A histidine, with a tyrosine right beside it, sits on a helix in the DNA-binding domain of a LexA repressor-like protein from Streptomyces. That helix and the nearby strands and loops form the site for this series of nanobody variants.

Target: MHRVEHLTDIQERILRCIRQAIVDHGEAPTVREIGDAVGMSSRSSVHYQLVELEAKHAIVREPGRSRGIRLA

Starting nanobody: EVQLLESGGGEVQPGGSLRLSCAASGFTDSDYIMSWYRQAPGKQREWVSVIFPDGKTVYAESVKGRFTISRDNAKNTLYLQMSSLRAEDTAVYYCAKARDDDDAGPVYWGQGTLVTVKP

Structure prediction before any mutation:
């Protein structure tokens, strides 16, 4: 049995956004698109949530790619 | 032009400590998300720690409580203080900077500095 870290409400909304973008467009959303989708105007705030999600093993980020987020 | 220059790597005994430095030029590092990554032989490069412009820090679980990321804004320098070092911390350590745009993670990288924890 694998353990999944507990996610905050905003983190779950971000994951849903990522999942939906992959389903709808075949690739991950950009940081800006995530911010727009979840109502966060600060890119730094979105980045913080993405780092937290990666630390919780919910995503993997490919550095240097604007659409480099992958679901774990 | 963005330049990152790591230093401070070396050989250390298990349980030892080491402080890595990353001298930044071409930008003000406190305005950006800065990170440390590491790559052990035969493994993919992995995220170690990140520091945000507002000073928030996040650590990979494997280093939490043992490593501390910090910076000295007057020197435009990023640090990684490593304590309680273990053999599995042996890796080349990289300082990295995001482009401050839509990139999911860092774009600019230093050359790396080797940390070897002797058995």

Every structure and outcome here is a model's prediction, untested at the bench. Each variant is built on the incumbent, the best design so far, and compared with it. Numbering runs sequentially along each chain, not by an antibody scheme.

## Variant 1: V50M

V50M leaves the modelled interaction about as strong as before. In CDR2, Val50 rests against the target's Val51, and the longer methionine also reaches its His47. Elsewhere, binder Lys56 meets target Ser44, but binder Asp102 loses its salt bridge to target Arg43, perhaps cancelling the gains.

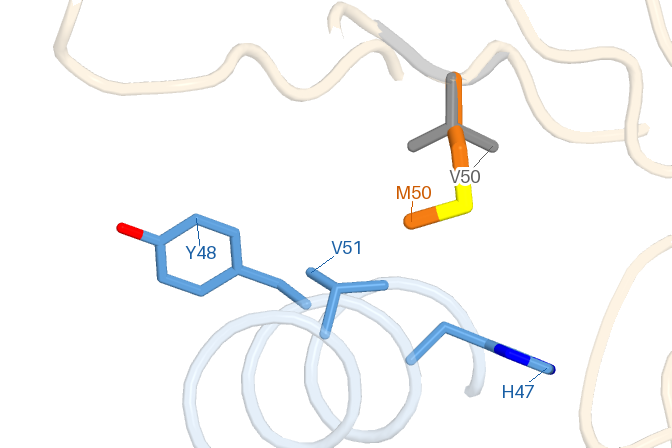
V50M near target His47, Tyr48 and Val51 (blue), with the old binder laid onto the new pose, the old side chain gray and the new one orange. Dashes in these pictures mark polar contacts in a single prediction; the text counts only contacts that most of the models share.

## Variant 2: A98Y

With A98Y, the nanobody is far more likely to bind, by the model. Ala98 in CDR3 has no steady contact, whereas tyrosine lies against target His47 and hydrogen-bonds to target Arg61. Its ring and hydroxyl appear to span a gap that alanine cannot. This becomes the incumbent.

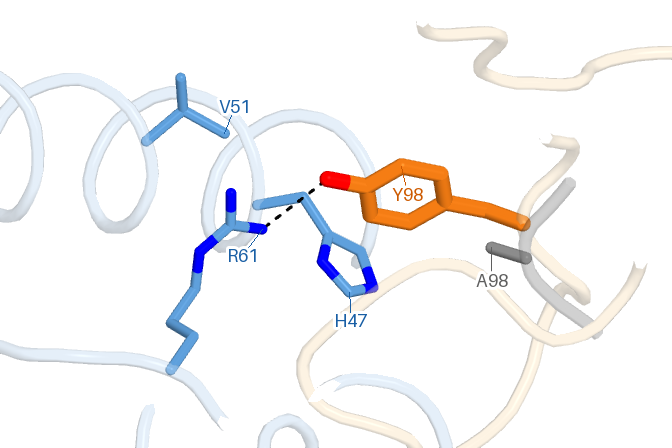
A98Y with the target's His47, Val51 and Arg61.

## Variant 3: V50I/P53T

The modelled interaction gets much weaker with V50I/P53T. Isoleucine keeps valine's contact with target Val51, while threonine loses proline's light touch on target Ser44. Proline may help shape CDR2, or isoleucine may fit poorly, but the pair cannot be separated here.

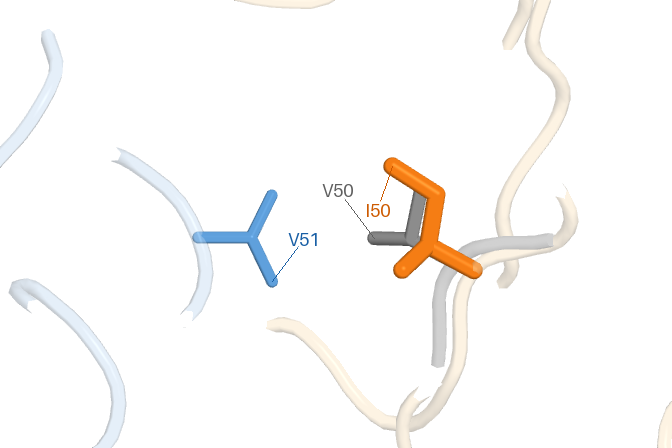
V50I beside the target's Val51.

## Variant 4: A104V

A104V strengthens the modelled interaction. This CDR3 residue keeps its backbone hydrogen bonds to target Arg61 and Arg65, and now touches target Gly68 as well as Ile69, suggesting that valine fills the space better. Binder Asp100 gains a salt bridge to target Arg43, while binder Trp109 leaves target Pro63. The change joins A98Y in the incumbent.

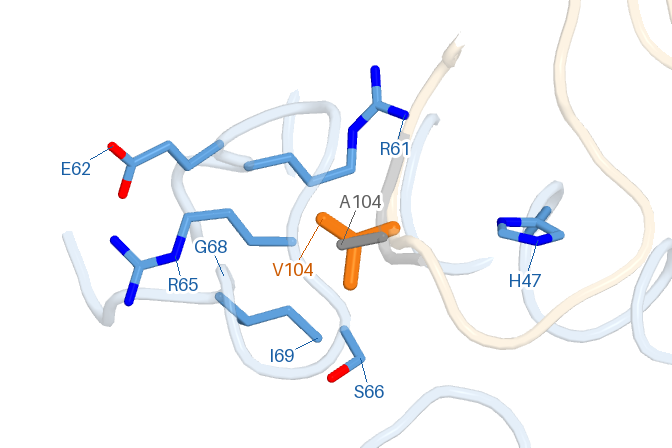
A104V among target residues including Arg61, Arg65, Gly68 and Ile69.

## Variant 5: F52L

By the model, F52L is far less likely to bind. Phe52 in CDR2 covers the target's His47, Tyr48 and Val51, and leucine no longer reaches Val51. Other contacts shift too, and binder Asp100 loses its salt bridge. A broad aromatic ring seems to suit this helix face better than a smaller, branched side chain.

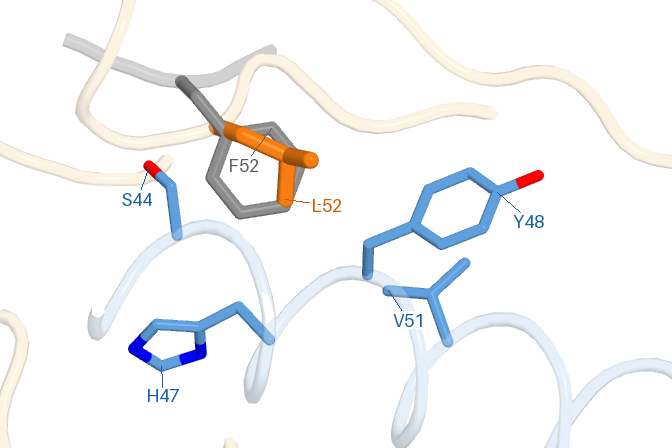
F52L with target His47, Tyr48 and Val51, the old binder laid onto the new pose.

## Variant 6: Y98G

Y98G sharply weakens the modelled interaction, and no reliable pose emerges. Glycine removes the side chain that links target His47 and Arg61, and it may also loosen CDR3.

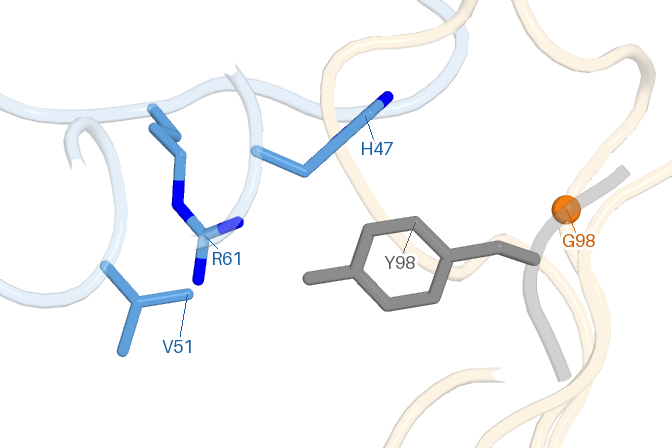
Y98G with the target's His47, Val51 and Arg61.

## Variant 7: D101E

The D101E variant is about as likely to bind as the incumbent, by the model. Asp101 in CDR3 makes a backbone hydrogen bond to target Arg43, while glutamate only grazes that residue and target His47. Binder Pro106 and Trp109 pick up contacts with target Gly64 and Pro63, which may compensate. Aspartate stays.

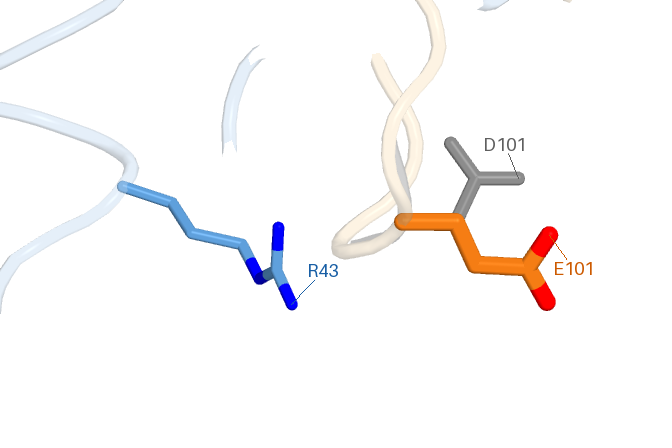
D101E beside the target's Arg43.

## Variant 8: Y98P/P106N

Y98P/P106N makes predicted binding far less likely, and the model cannot place the nanobody with confidence. These CDR3 changes remove both the tyrosine that meets target His47 and Arg61 and the proline that rests on target Pro63. Either loss could be responsible.

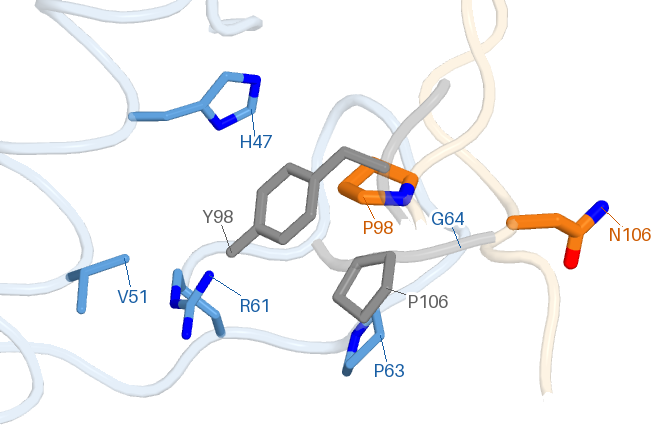
Y98P/P106N laid onto the earlier design's pose, near target His47, Arg61 and Pro63.

## Variant 9: G105L

After G105L, the modelled interaction is much weaker and the pose uncertain. Gly105 in CDR3 only brushes the target's Arg61, Pro63 and Gly64. Light contact need not mean spare room: leucine may crowd the target loop, or the turn may need backbone angles that favor glycine.

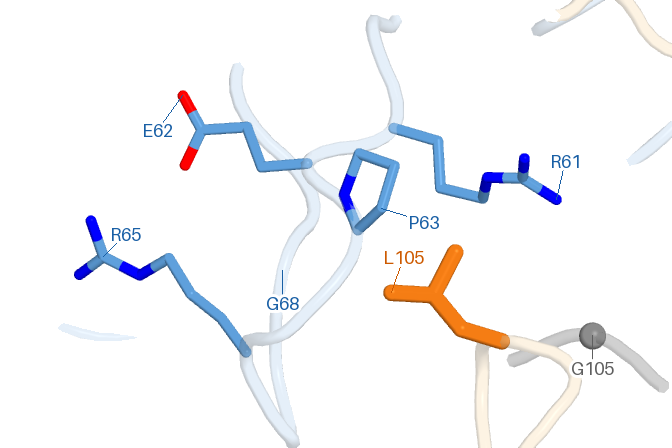
G105L near target residues including Arg61, Glu62 and Pro63.

## Variant 10: F52L/P106R

The model finds F52L/P106R far less likely to bind and settles on no dependable pose. The pair replaces the ring over target His47, Tyr48 and Val51 and the proline against target Pro63. Since F52L is costly alone, the arginine's own effect is unclear.

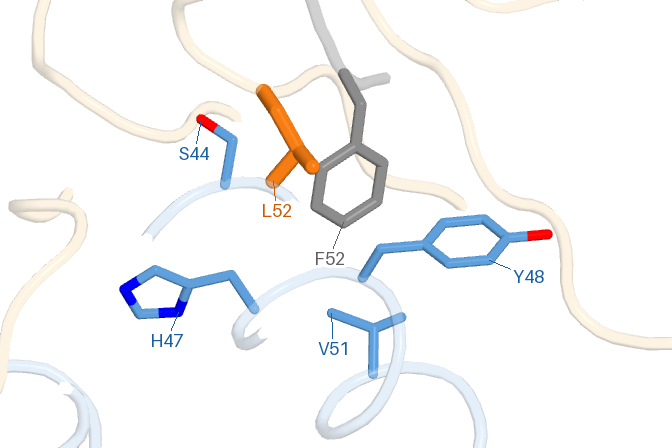
F52L with the target's Ser44, His47, Tyr48 and Val51.

## Variant 11: G105A

G105A weakens the modelled interaction greatly. Alanine settles against target Pro63, which glycine only skims, but binder Tyr37 and Pro106 lose their contacts with it, and binder Val104 loses its backbone bond to target Arg65. Even a methyl group appears to disturb the fit of its neighbors.

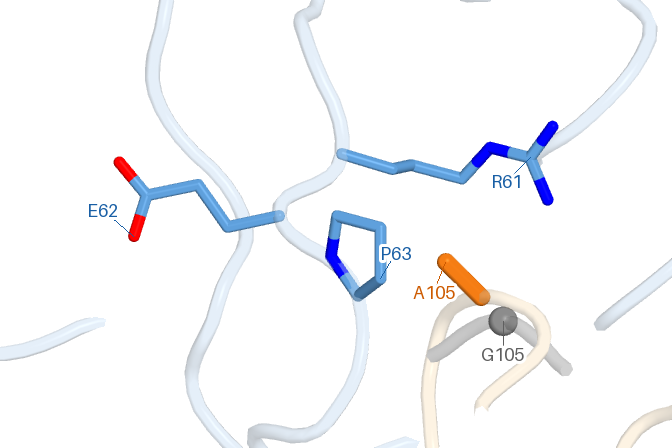
G105A with the target's Arg61, Glu62 and Pro63.

## Variant 12: Y98M

With Y98M, binding is much less likely, by the model. Methionine preserves the contact with target His47 but lacks the hydrogen bond to target Arg61. Hydrophobic bulk alone seems insufficient, although this change cannot distinguish the value of the ring from that of the hydroxyl.

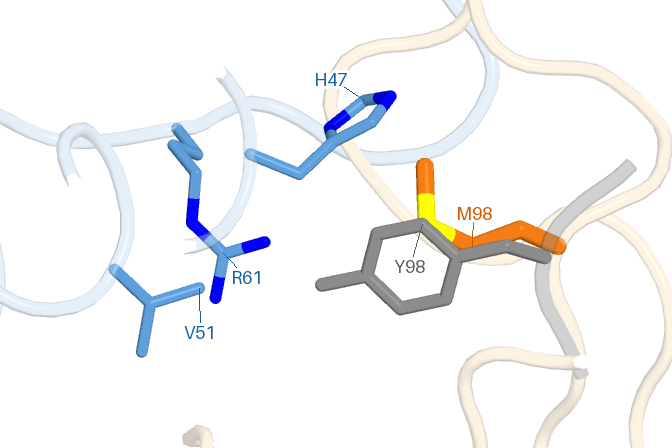
Y98M with the target's His47, Val51 and Arg61.

## Variant 13: K56L

The modelled interaction becomes far weaker with K56L. Both lysine and leucine at this CDR2 position lie against target Tyr48, so the contacts do not explain the result. Lysine's charge or flexibility may matter.

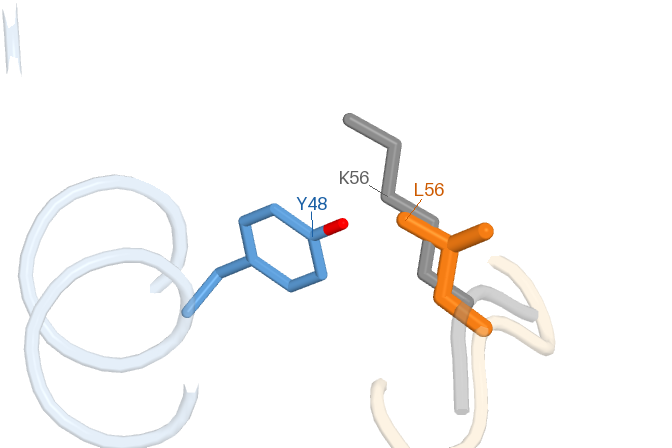
K56L beside the target's Tyr48.

## Variant 14: P106L

P106L is far less likely to bind, by the model, and has no trustworthy pose. Binder Pro106 sits against target Pro63, and its ring also restricts the backbone. Leucine is hydrophobic too, but probably cannot hold CDR3 in the same shape.

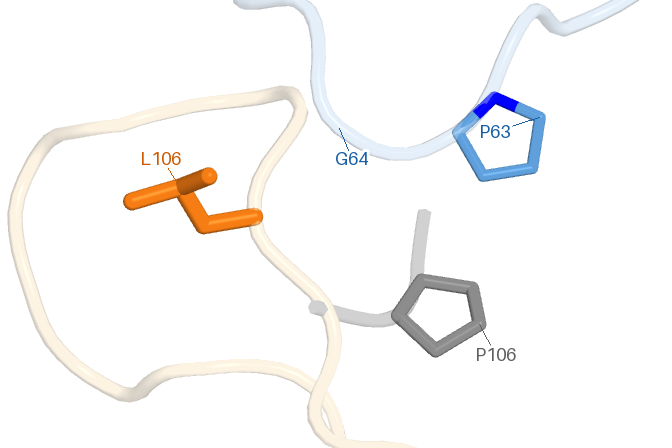
P106L laid onto the earlier design's pose, with target Pro63 and Gly64.

## Variant 15: D102T

D102T makes the modelled interaction weaker. Asp102 in CDR3 touches target Thr30, hydrogen-bonds to the backbone of target Arg32 and forms a salt bridge with target Arg43. Threonine touches Thr30 and Arg32 but makes neither polar link, and binder Asp100 loses its salt bridge too. The carboxylate seems well matched to this basic patch.

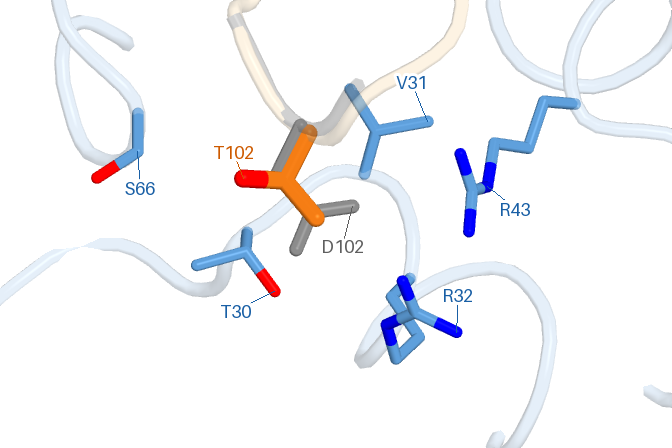
D102T among target residues including Thr30, Arg32 and Arg43.

## Variant 16: D100E/G105D

Predicted binding is much less likely with D100E/G105D, and the pose is unresolved. One change lengthens a side chain paired with target Arg43, and the other puts bulk and charge beside target Pro63. The other Gly105 variants make that position the likelier cause, but D100E is not tested alone.

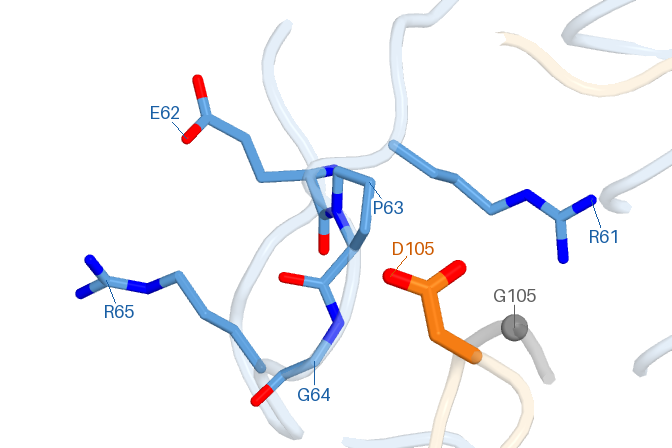
G105D beside the target's Arg61 through Arg65.

## Variant 17: T57I/R99D

The modelled interaction gets stronger with T57I/R99D. Neither position, in CDR2 and CDR3 respectively, holds a steady target contact before or after, so the effect is presumably indirect. Binder Asp103 now touches target Pro63 and hydrogen-bonds to the backbone of target Gly64. Binder Val104 leans on target Arg61 but loses its bond to Arg65, and binder Tyr37 leaves target Pro63. Both changes enter the incumbent, though neither can be credited alone.

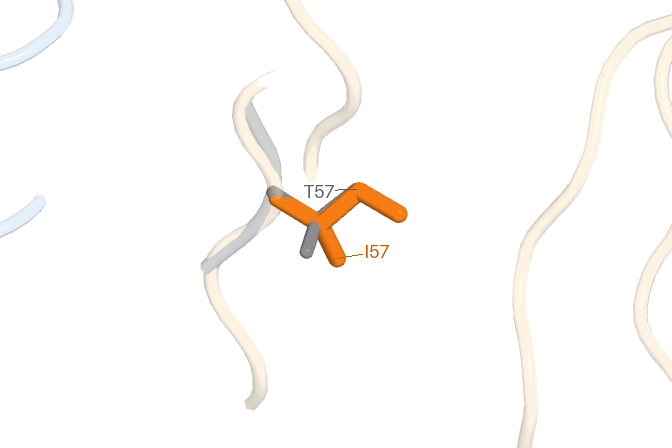
T57I, with no target residue close enough to be drawn.

## Variant 18: K56R

K56R makes little difference to the modelled interaction. Arginine lies against target Tyr48 as lysine does, although binder Asp100 loses its salt bridge to target Arg43. Set beside K56L, this suggests that a long, positive side chain suits the position. Lysine stays.

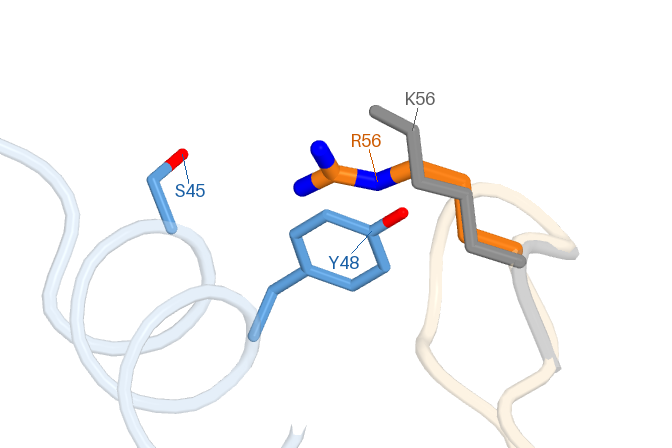
K56R with the target's Ser45 and Tyr48.

## The final design

The best design is variant 17, which carries T57I/A98Y/R99D/A104V and is far more likely to bind than the start, by the model.

Final nanobody: EVQLLESGGGEVQPGGSLRLSCAASGFTDSDYIMSWYRQAPGKQREWVSVIFPDGKIVYAESVKGRFTISRDNAKNTLYLQMSSLRAEDTAVYYCAKYDDDDDVGPVYWGQGTLVTVKP

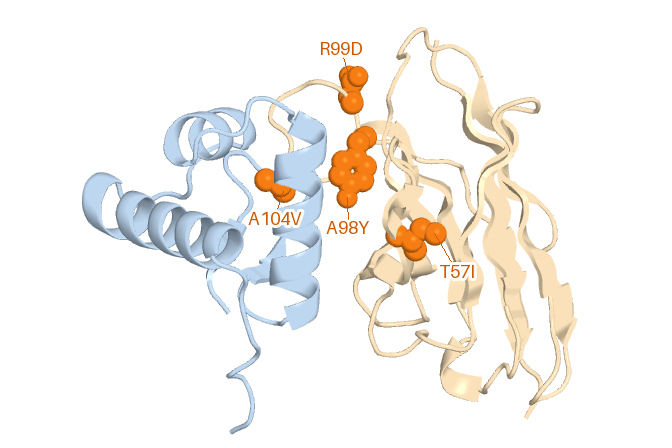
The final complex, with the target pale blue, the binder pale orange and the side chains that differ from the start as orange spheres.

Against the target's His47, Tyr48 and Val51, the predictions favor aromatic rings: phenylalanine at binder position 52 and tyrosine at 98, which also reaches target Arg61. Binder Ile33, Trp47, Val50 and Val58 supply the surrounding hydrophobic surface, and position 56 does better with lysine or arginine than with leucine.

Along CDR3, they favor aspartates facing target Arg43, with the clearest evidence at binder position 102. Beside the target's Pro63 loop, they favor valine at binder position 104, glycine at 105 and proline at 106. Ile57 and Asp99 are worth keeping as a pair. The changes to avoid, by the model, are V50I/P53T together, trading either aromatic ring for an aliphatic side chain, removing the carboxylate at 102, adding a side chain at 105 and giving up the proline at 106.